# A nanobody against an archaeal 4Fe-4S ferredoxin

The binder covers a patch of this archaeal 4Fe-4S ferredoxin where hydrophobic side chains from short helices lie among loops bearing prolines and charged residues. All the structures and binding outcomes described here come from computation, and none has been measured.

Target sequence: MYPIINKDYCKGCNLCVEVCPRRVFEKGMEITHRGYYAAVVKYKEQCTNFKIPNGGKPLCEICWLTCPEHAIEFKED

Starting nanobody (VHH), 118 residues: QVQLQESGGGLVQAGGSLRLSCAASGYTSSIGPMGWYRQAPGKEREFVAAIARSGYTVYADSVKGRFTISRDNAKNTVYLQMNSLKPEDTAVYYCAALSREYYPRKYWGQGTQVTVSS

The predicted pose of the binder on its target:
């Protein structure tokens, strides 16, 4: 289980970059069609939840709590 | 559904301390991270602190070293111990929680006023 960013919602505030304990996110370098530098998931395997099996309870979702645009979701394999 | 109820706000002199509490009720078994935001008059709501289900904590730079977030998972309650309070900490403090009942959803409390006088 790992985070993904929905570029349609993300406005590039970079709170997820600041708050992640495992430095999963980085500032984006490409402008979206909405004119924002959306954050990117660079190191999904460093996420605390990465080894949690599908349907399990996540241990850390701080990035999702803090995102003001609700642009972060967790993908299961 | 999750309901969040804050308590412990009030008026305090600068340098003083307050402890905020936020109790969650309803479908609490699906609650993941919990946290605190604040909003001063005429300003946007800003992040203060959050705590993951694992116990990992993060703080805004403006409160680091002065505020401590903690949680009691058995009581589904999050706490914010605020020490060395400053007039600029004056705001309505909101509890927030993330829950995965049917799909992921962020819940907010009603807010509690904290006023720090000089």
């Amino acid at each position: 289980m790992y985070p993904i960013i929905n570029k349609d919602y993300c406005k590039g505030c970079n709170l997820c970059v600041e708050v992640c304990p495992r430095r999963v996110f980085e500032k984006g370098m490409e402008i979206t069609h909405r004119g924002y530098y959306a954050a990117v998931v660079k190191y999904k395997e460093q996420c605390t939840n990465f080894k949690i099996p599908n349907g399990g309870k996540p241990l850390c979702e701080i990035c999702w709590l803090t995102c003001p645009e609700h642009a972060i979701e967790f993908k299961e394999d | 559904q999750v309901q969040l109820q804050e308590s412990g706000g009030g008026l305090v002199q600068a340098g003083g301390s307050l402890r905020l509490s936020c109790a969650a009720s309803g479908y609490t078994s699906s609650i993941g991270p919990m946290g605190w935001y604040r909003q001063a008059p005429g300003k946007e709501r800003e992040f203060v602190a959050a705590i993951a289900r694992s116990g990992y904590t993060v703080y805004a730079d403006s409160v680091k070293g002065r505020f401590t977030i903690s949680r009691d998972n058995a009581k589904n309650t999050v706490y914010l111990q605020m020490n060395s309070l400053k007039p600029e900490d004056t705001a309505v403090y909101y509890c927030a929680a993330l829950s995965r009942e049917y799909y992921p959803r962020k819940y907010w409390g009603q807010g509690t006023q904290v006023t720090v006088s000089s």

Numbering runs sequentially along each chain, without an antibody scheme. Mutations are always in the binder, and each candidate is built from and compared with the running best, initially the starting design.

## CDR2 and the target's Lys57 to Leu65 stretch

The first candidate combines p.Ala50Ile and p.Arg53Lys in CDR2. Ala50 grazes target Ile62 and Leu65, while Arg53 lies near the like-charged target Lys57. The pair is expected to reduce affinity, and no reliable binding mode emerges. Isoleucine may crowd the site, and lysine keeps the potentially repulsive charge.

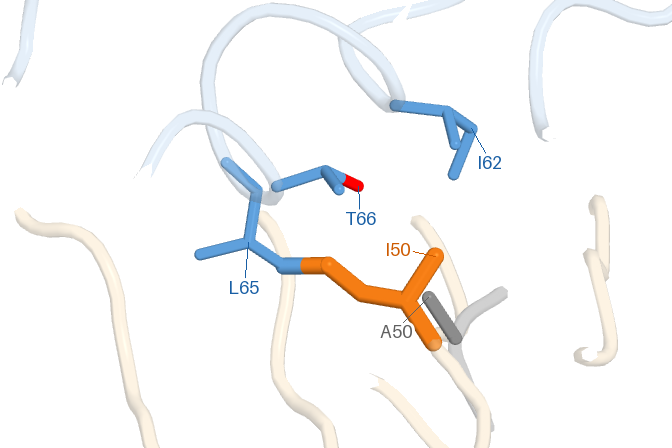
p.Ala50Ile beside target Ile62, Leu65 and Thr66, with the old side chain gray, the new one orange and target residues blue. Each close-up shows one of several predicted models, with close polar atoms joined by dashes; the text goes by what most predictions agree on, which may be fewer bonds.

Next, p.Ala50Arg changes the same alanine, and p.Pro104Leu replaces a CDR3 proline resting on target Trp64. This is a poorer predicted binder, with uncertain placement. A long, charged side chain may suit the hydrophobic surroundings badly, or the loop may miss proline's rigidity.

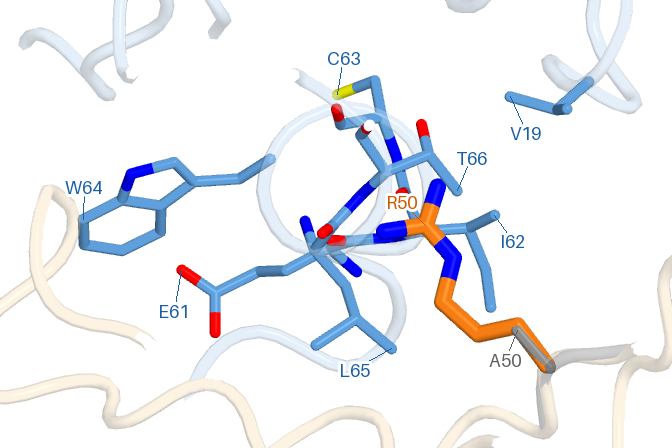
p.Ala50Arg, laid onto the earlier design's pose, near target Ile62, Leu65 and Thr66.

With p.Arg53Ser and p.Val58Gly, CDR2 gives up the arginine near target Lys57 and a valine packed against target Val19 and Ile62. The change is computed to be favorable, and both mutations enter the running best. Ser53 hydrogen-bonds to target Glu61, including through the backbone, while Gly58 makes only faint contact. Framework Phe47 gains packing on target Leu15 and Val19, although binder Ser29 loses its bond to Lys57. Relief of repulsion and a closer fit could both contribute.

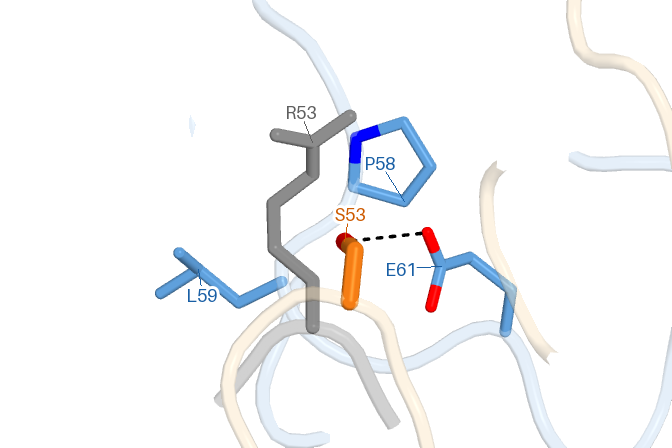
p.Arg53Ser with target Pro58, Leu59 and Glu61.

The mutations p.Tyr56Arg and p.Tyr59Gly remove two CDR2 rings, the first packed on target Thr48 and Cys60, the second skimming target Glu18 and Val19. Predicted affinity falls sharply, and the complex cannot be modelled with confidence. Arginine could be repelled by target Arg22, and glycine could loosen the binder's strand.

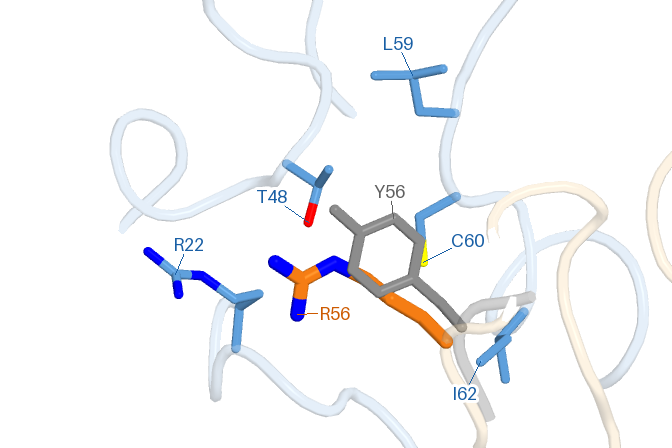
p.Tyr56Arg among target Arg22, Thr48 and Cys60.

Another candidate pairs p.Gly32Arg, at a CDR1 position just reaching target Glu61, with p.Ser54Thr, where serine packs on target Leu59 and hydrogen-bonds to its backbone. Predicted binding is essentially unchanged, so the running best stands. Thr54 keeps the serine's contacts, and Arg32 adds a salt bridge to Glu61 and a bond to the target's Pro58 backbone. The cost of ordering and desolvating arginine may offset these gains.

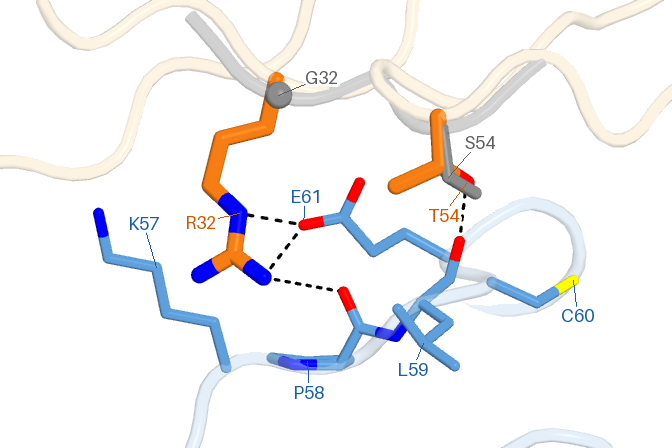
p.Gly32Arg and p.Ser54Thr along target Pro58, Leu59 and Glu61.

## Around target Glu61 and the neighboring helix

Both p.Ser53Tyr and p.Arg100Glu alter partners of target Glu61: Ser53 hydrogen-bonds to it, and Arg100 in CDR3 forms a salt bridge. Together they are computed to be unfavorable, leaving the pose in doubt. Glutamate would face a like charge, and tyrosine may be too large for the serine's place.

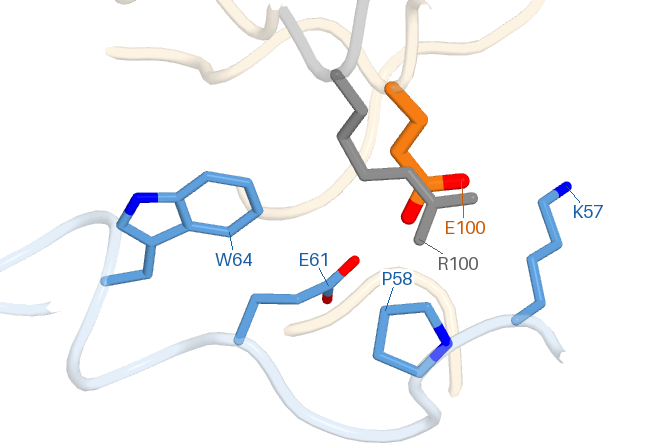
p.Arg100Glu near target Lys57, Glu61 and Trp64.

In the candidate carrying p.Gly32Asn and p.Tyr56Thr, the outgoing glycine brushes target Glu61 and the tyrosine lies against target Thr48 and Cys60. It is a poorer predicted binder with no dependable pose. Threonine may be too short to replace the ring's packing, though the asparagine could also be responsible.

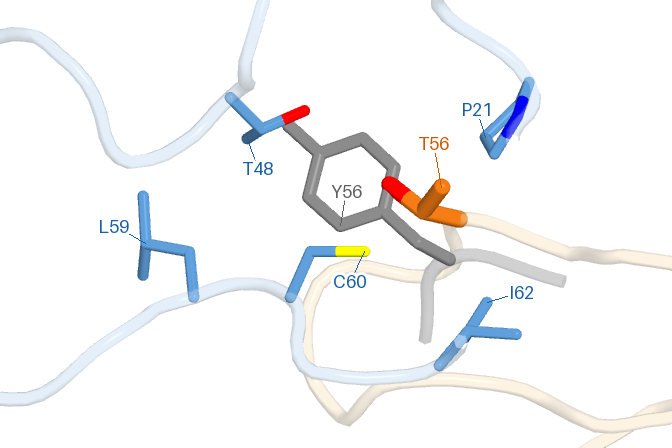
p.Tyr56Thr near target Pro21, Thr48 and Cys60.

The pairing of p.Gly35Leu with p.Ser53Asn enlarges a CDR1 residue lightly touching target Leu65 and the serine bonded to target Glu61. This is expected to reduce affinity, and the docking is uncertain. Leucine may lack room, and asparagine, although polar, may not reproduce serine's bonding geometry.

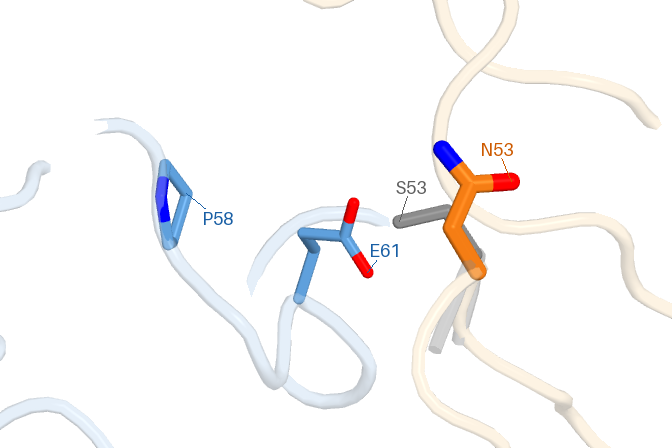
p.Ser53Asn, laid onto the earlier design's pose, with target Pro58 and Glu61.

In CDR3, p.Ala97Glu changes a residue at the edge of target Leu65, and p.Leu98Val shortens one packed on target Trp64 and Leu65. The result is a much poorer predicted binder, without a trustworthy pose. A charge beside this hydrophobic patch and a shorter reach across it are both plausible costs.

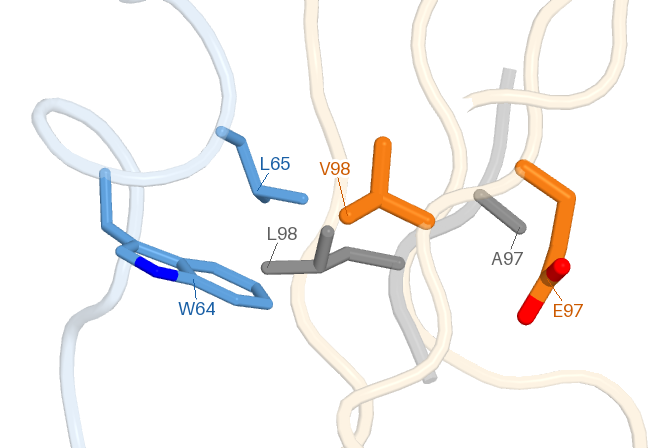
p.Leu98Val and p.Ala97Glu facing target Trp64 and Leu65.

The next candidate applies p.Ala50Trp, where alanine now packs on target Ile62, and p.Ser53Arg, which swaps the partner of target Glu61 back to arginine. These are computed to be strongly unfavorable, and the binder finds no convincing placement. Every enlargement of positions 50 and 53 so far fares badly, suggesting limited space, although none is tested alone.

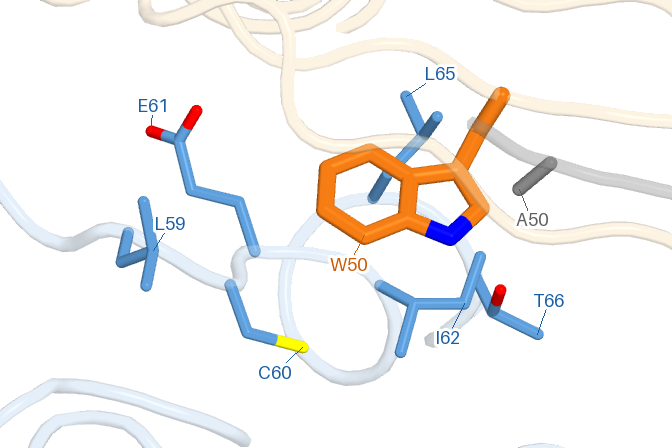
p.Ala50Trp among target Ile62, Leu65 and Thr66.

## The target's Pro21 loop and the CDR contacts across the patch

With p.Pro33Ala and p.Tyr56Glu, the binder exchanges a CDR1 proline packed on target Glu61 and Leu65 and the tyrosine on target Thr48 and Cys60. The pair is expected to enhance affinity and joins the running best. Ala33 keeps the packing and adds a backbone hydrogen bond to Glu61, plausibly through the amide hydrogen that proline lacks. Glu56 bonds to Thr48 and packs on target Pro21 and Arg22, whose positive charge may welcome it. Binder Ser53 and Ser54 also gain backbone-to-backbone bonds with target Leu59.

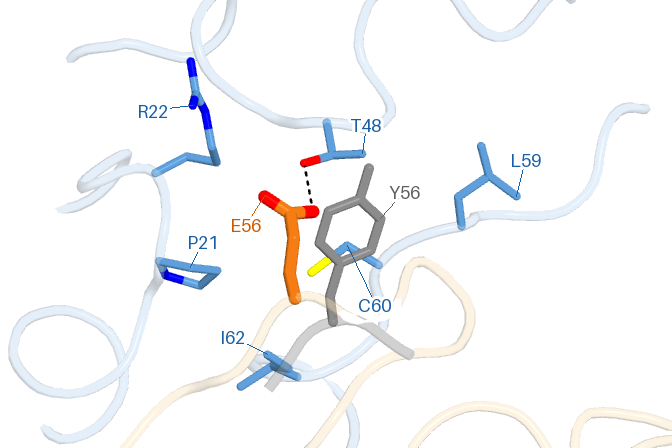
p.Tyr56Glu with target Pro21, Arg22 and Thr48.

Next come p.Gly58Met, at the glycine grazing target Val19 and Ile62, and p.Arg100His, at the arginine bonded to target Glu61 and the target's Pro58 backbone. They are expected to reduce affinity greatly. Met58 packs on target Val19 and Pro21, and His100 on Glu61 and target Trp64, without the salt bridge. Binder Phe47, Glu56 and Asp61 lose contacts with target Leu15, Thr48 and Glu18, respectively, so methionine may be wedging that side apart.

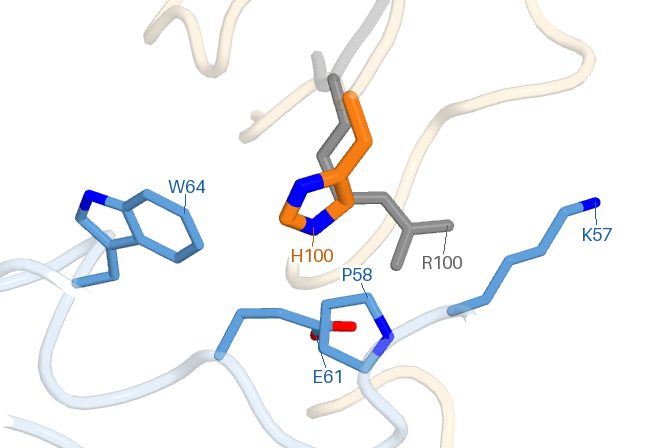
p.Arg100His near target Pro58, Glu61 and Trp64.

The candidate with p.Ala33Asn and p.Lys106His changes the alanine against target Glu61 and Leu65, plus a CDR3 lysine that bonds to the target backbone at Leu65 and Cys67 and packs on target His70. It is a far poorer predicted binder, and its pose is unresolved. Asparagine may crowd the interface, while histidine probably lacks lysine's reach.

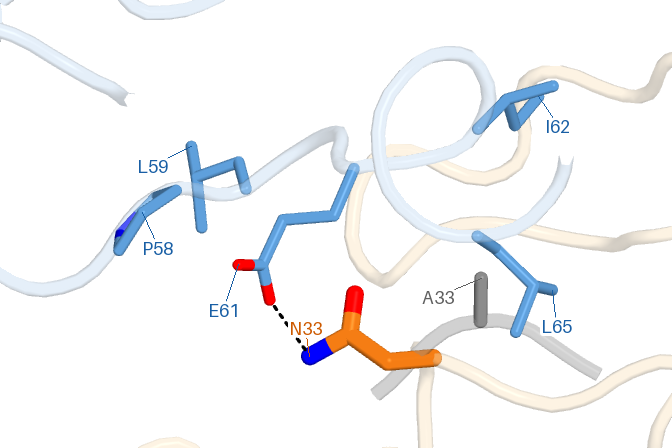
p.Ala33Asn beside target Glu61, Ile62 and Leu65.

In another pairing, p.Tyr59Trp enlarges the ring skimming target Glu18 and Val19, and p.Arg100Val removes the arginine salt-bridged to target Glu61. This is a better predicted binder and becomes the running best. Trp59 remains peripheral, while Val100 packs on Glu61 and target Trp64. The salt bridge thus appears dispensable. Histidine reached the same partners, which casts more suspicion on Met58 in that candidate, but the contacts do not fully explain this gain.

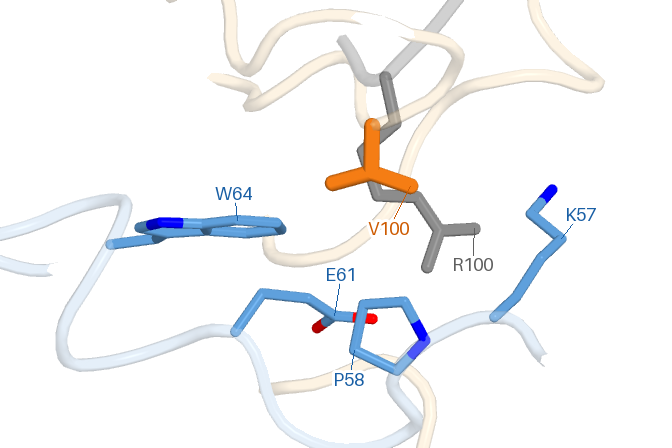
p.Arg100Val near target Glu61 and Trp64.

The mutation p.Thr57Glu, at a CDR2 residue in slight contact with target Val19, Pro21 and Ile62, accompanies p.Leu98Ile, at the leucine on target Trp64 and Leu65. The combination is computed to be favorable, and both are carried forward. Each new residue keeps its predecessor's partners, and binder Glu56 again packs on target Arg22. Isoleucine's branching may steady CDR3, but the contacts reveal little.

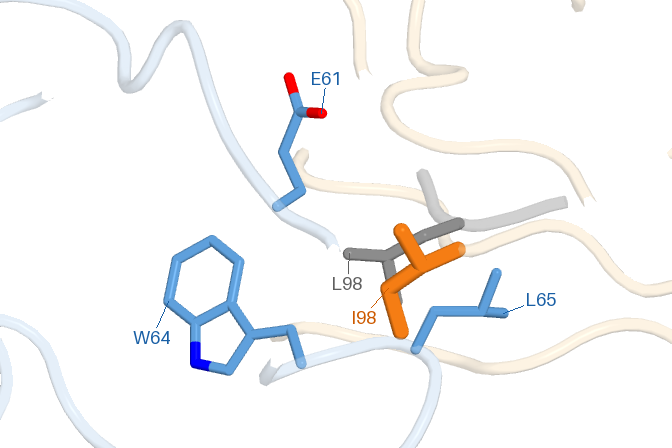
p.Leu98Ile with target Glu61, Trp64 and Leu65.

With p.Ala33Arg and p.Ile98Val, the binder alters the alanine nestled against target Glu61, Ile62 and Leu65 and the isoleucine on target Trp64 and Leu65. Predicted affinity drops steeply, and no credible pose is found. Arginine is probably too bulky, and valine, present in an earlier unfavorable candidate too, may be too short.

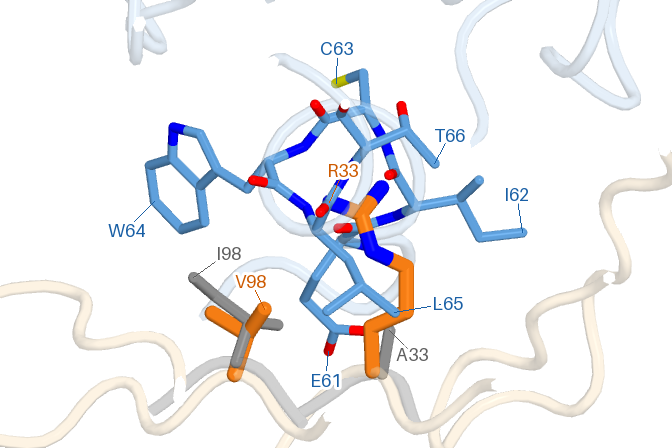
p.Ala33Arg and p.Ile98Val, laid onto the earlier design's pose, near target Glu61, Trp64 and Leu65.

## The whole interface

The overall best design carries p.Pro33Ala, p.Arg53Ser, p.Tyr56Glu, p.Thr57Glu, p.Val58Gly, p.Tyr59Trp, p.Leu98Ile and p.Arg100Val. It is a far better predicted binder than the start, with a confidently modelled interface.

Final sequence: QVQLQESGGGLVQAGGSLRLSCAASGYTSSIGAMGWYRQAPGKEREFVAAIASSGEEGWADSVKGRFTISRDNAKNTVYLQMNSLKPEDTAVYYCAAISVEYYPRKYWGQGTQVTVSS

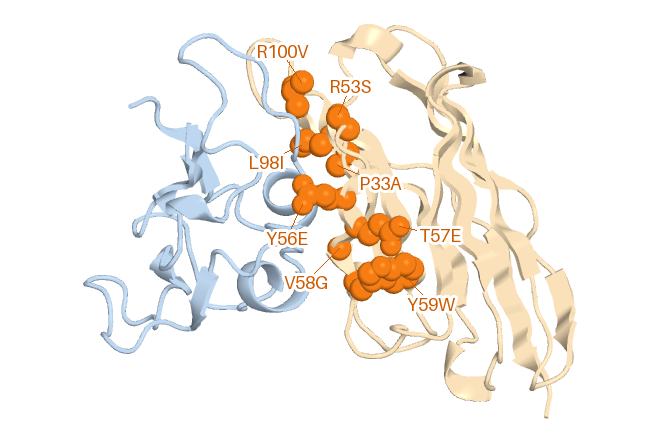
The final complex, with the target pale blue, the binder pale orange and side chains that differ from the start as orange spheres.

The predictions favor small residues against the target's Leu59 to Ile62 stretch: alanine at binder positions 33, 50 and 52, and serine at 53 and 54, with hydrogen bonds to target Leu59 and Glu61. Target Trp64 takes hydrophobic packing from binder Ile98, Val100 and Pro104, while binder Tyr37 and Lys106 bond to the target's Leu65 backbone. Across the patch, the models favor Phe47 against target Leu15, Val19 and Thr66, glycine at binder position 58, and glutamate at 56 beside target Arg22 and Thr48.

The predictions argue against bulk at binder positions 33, 35, 50, 53 and 58, positive charge at 53 or 56, negative charge at 97 or 100, and valine at 98. Extra salt bridging to target Glu61 brings no evident predicted benefit. Because every candidate changes two residues, these preferences remain inferences from paired mutations.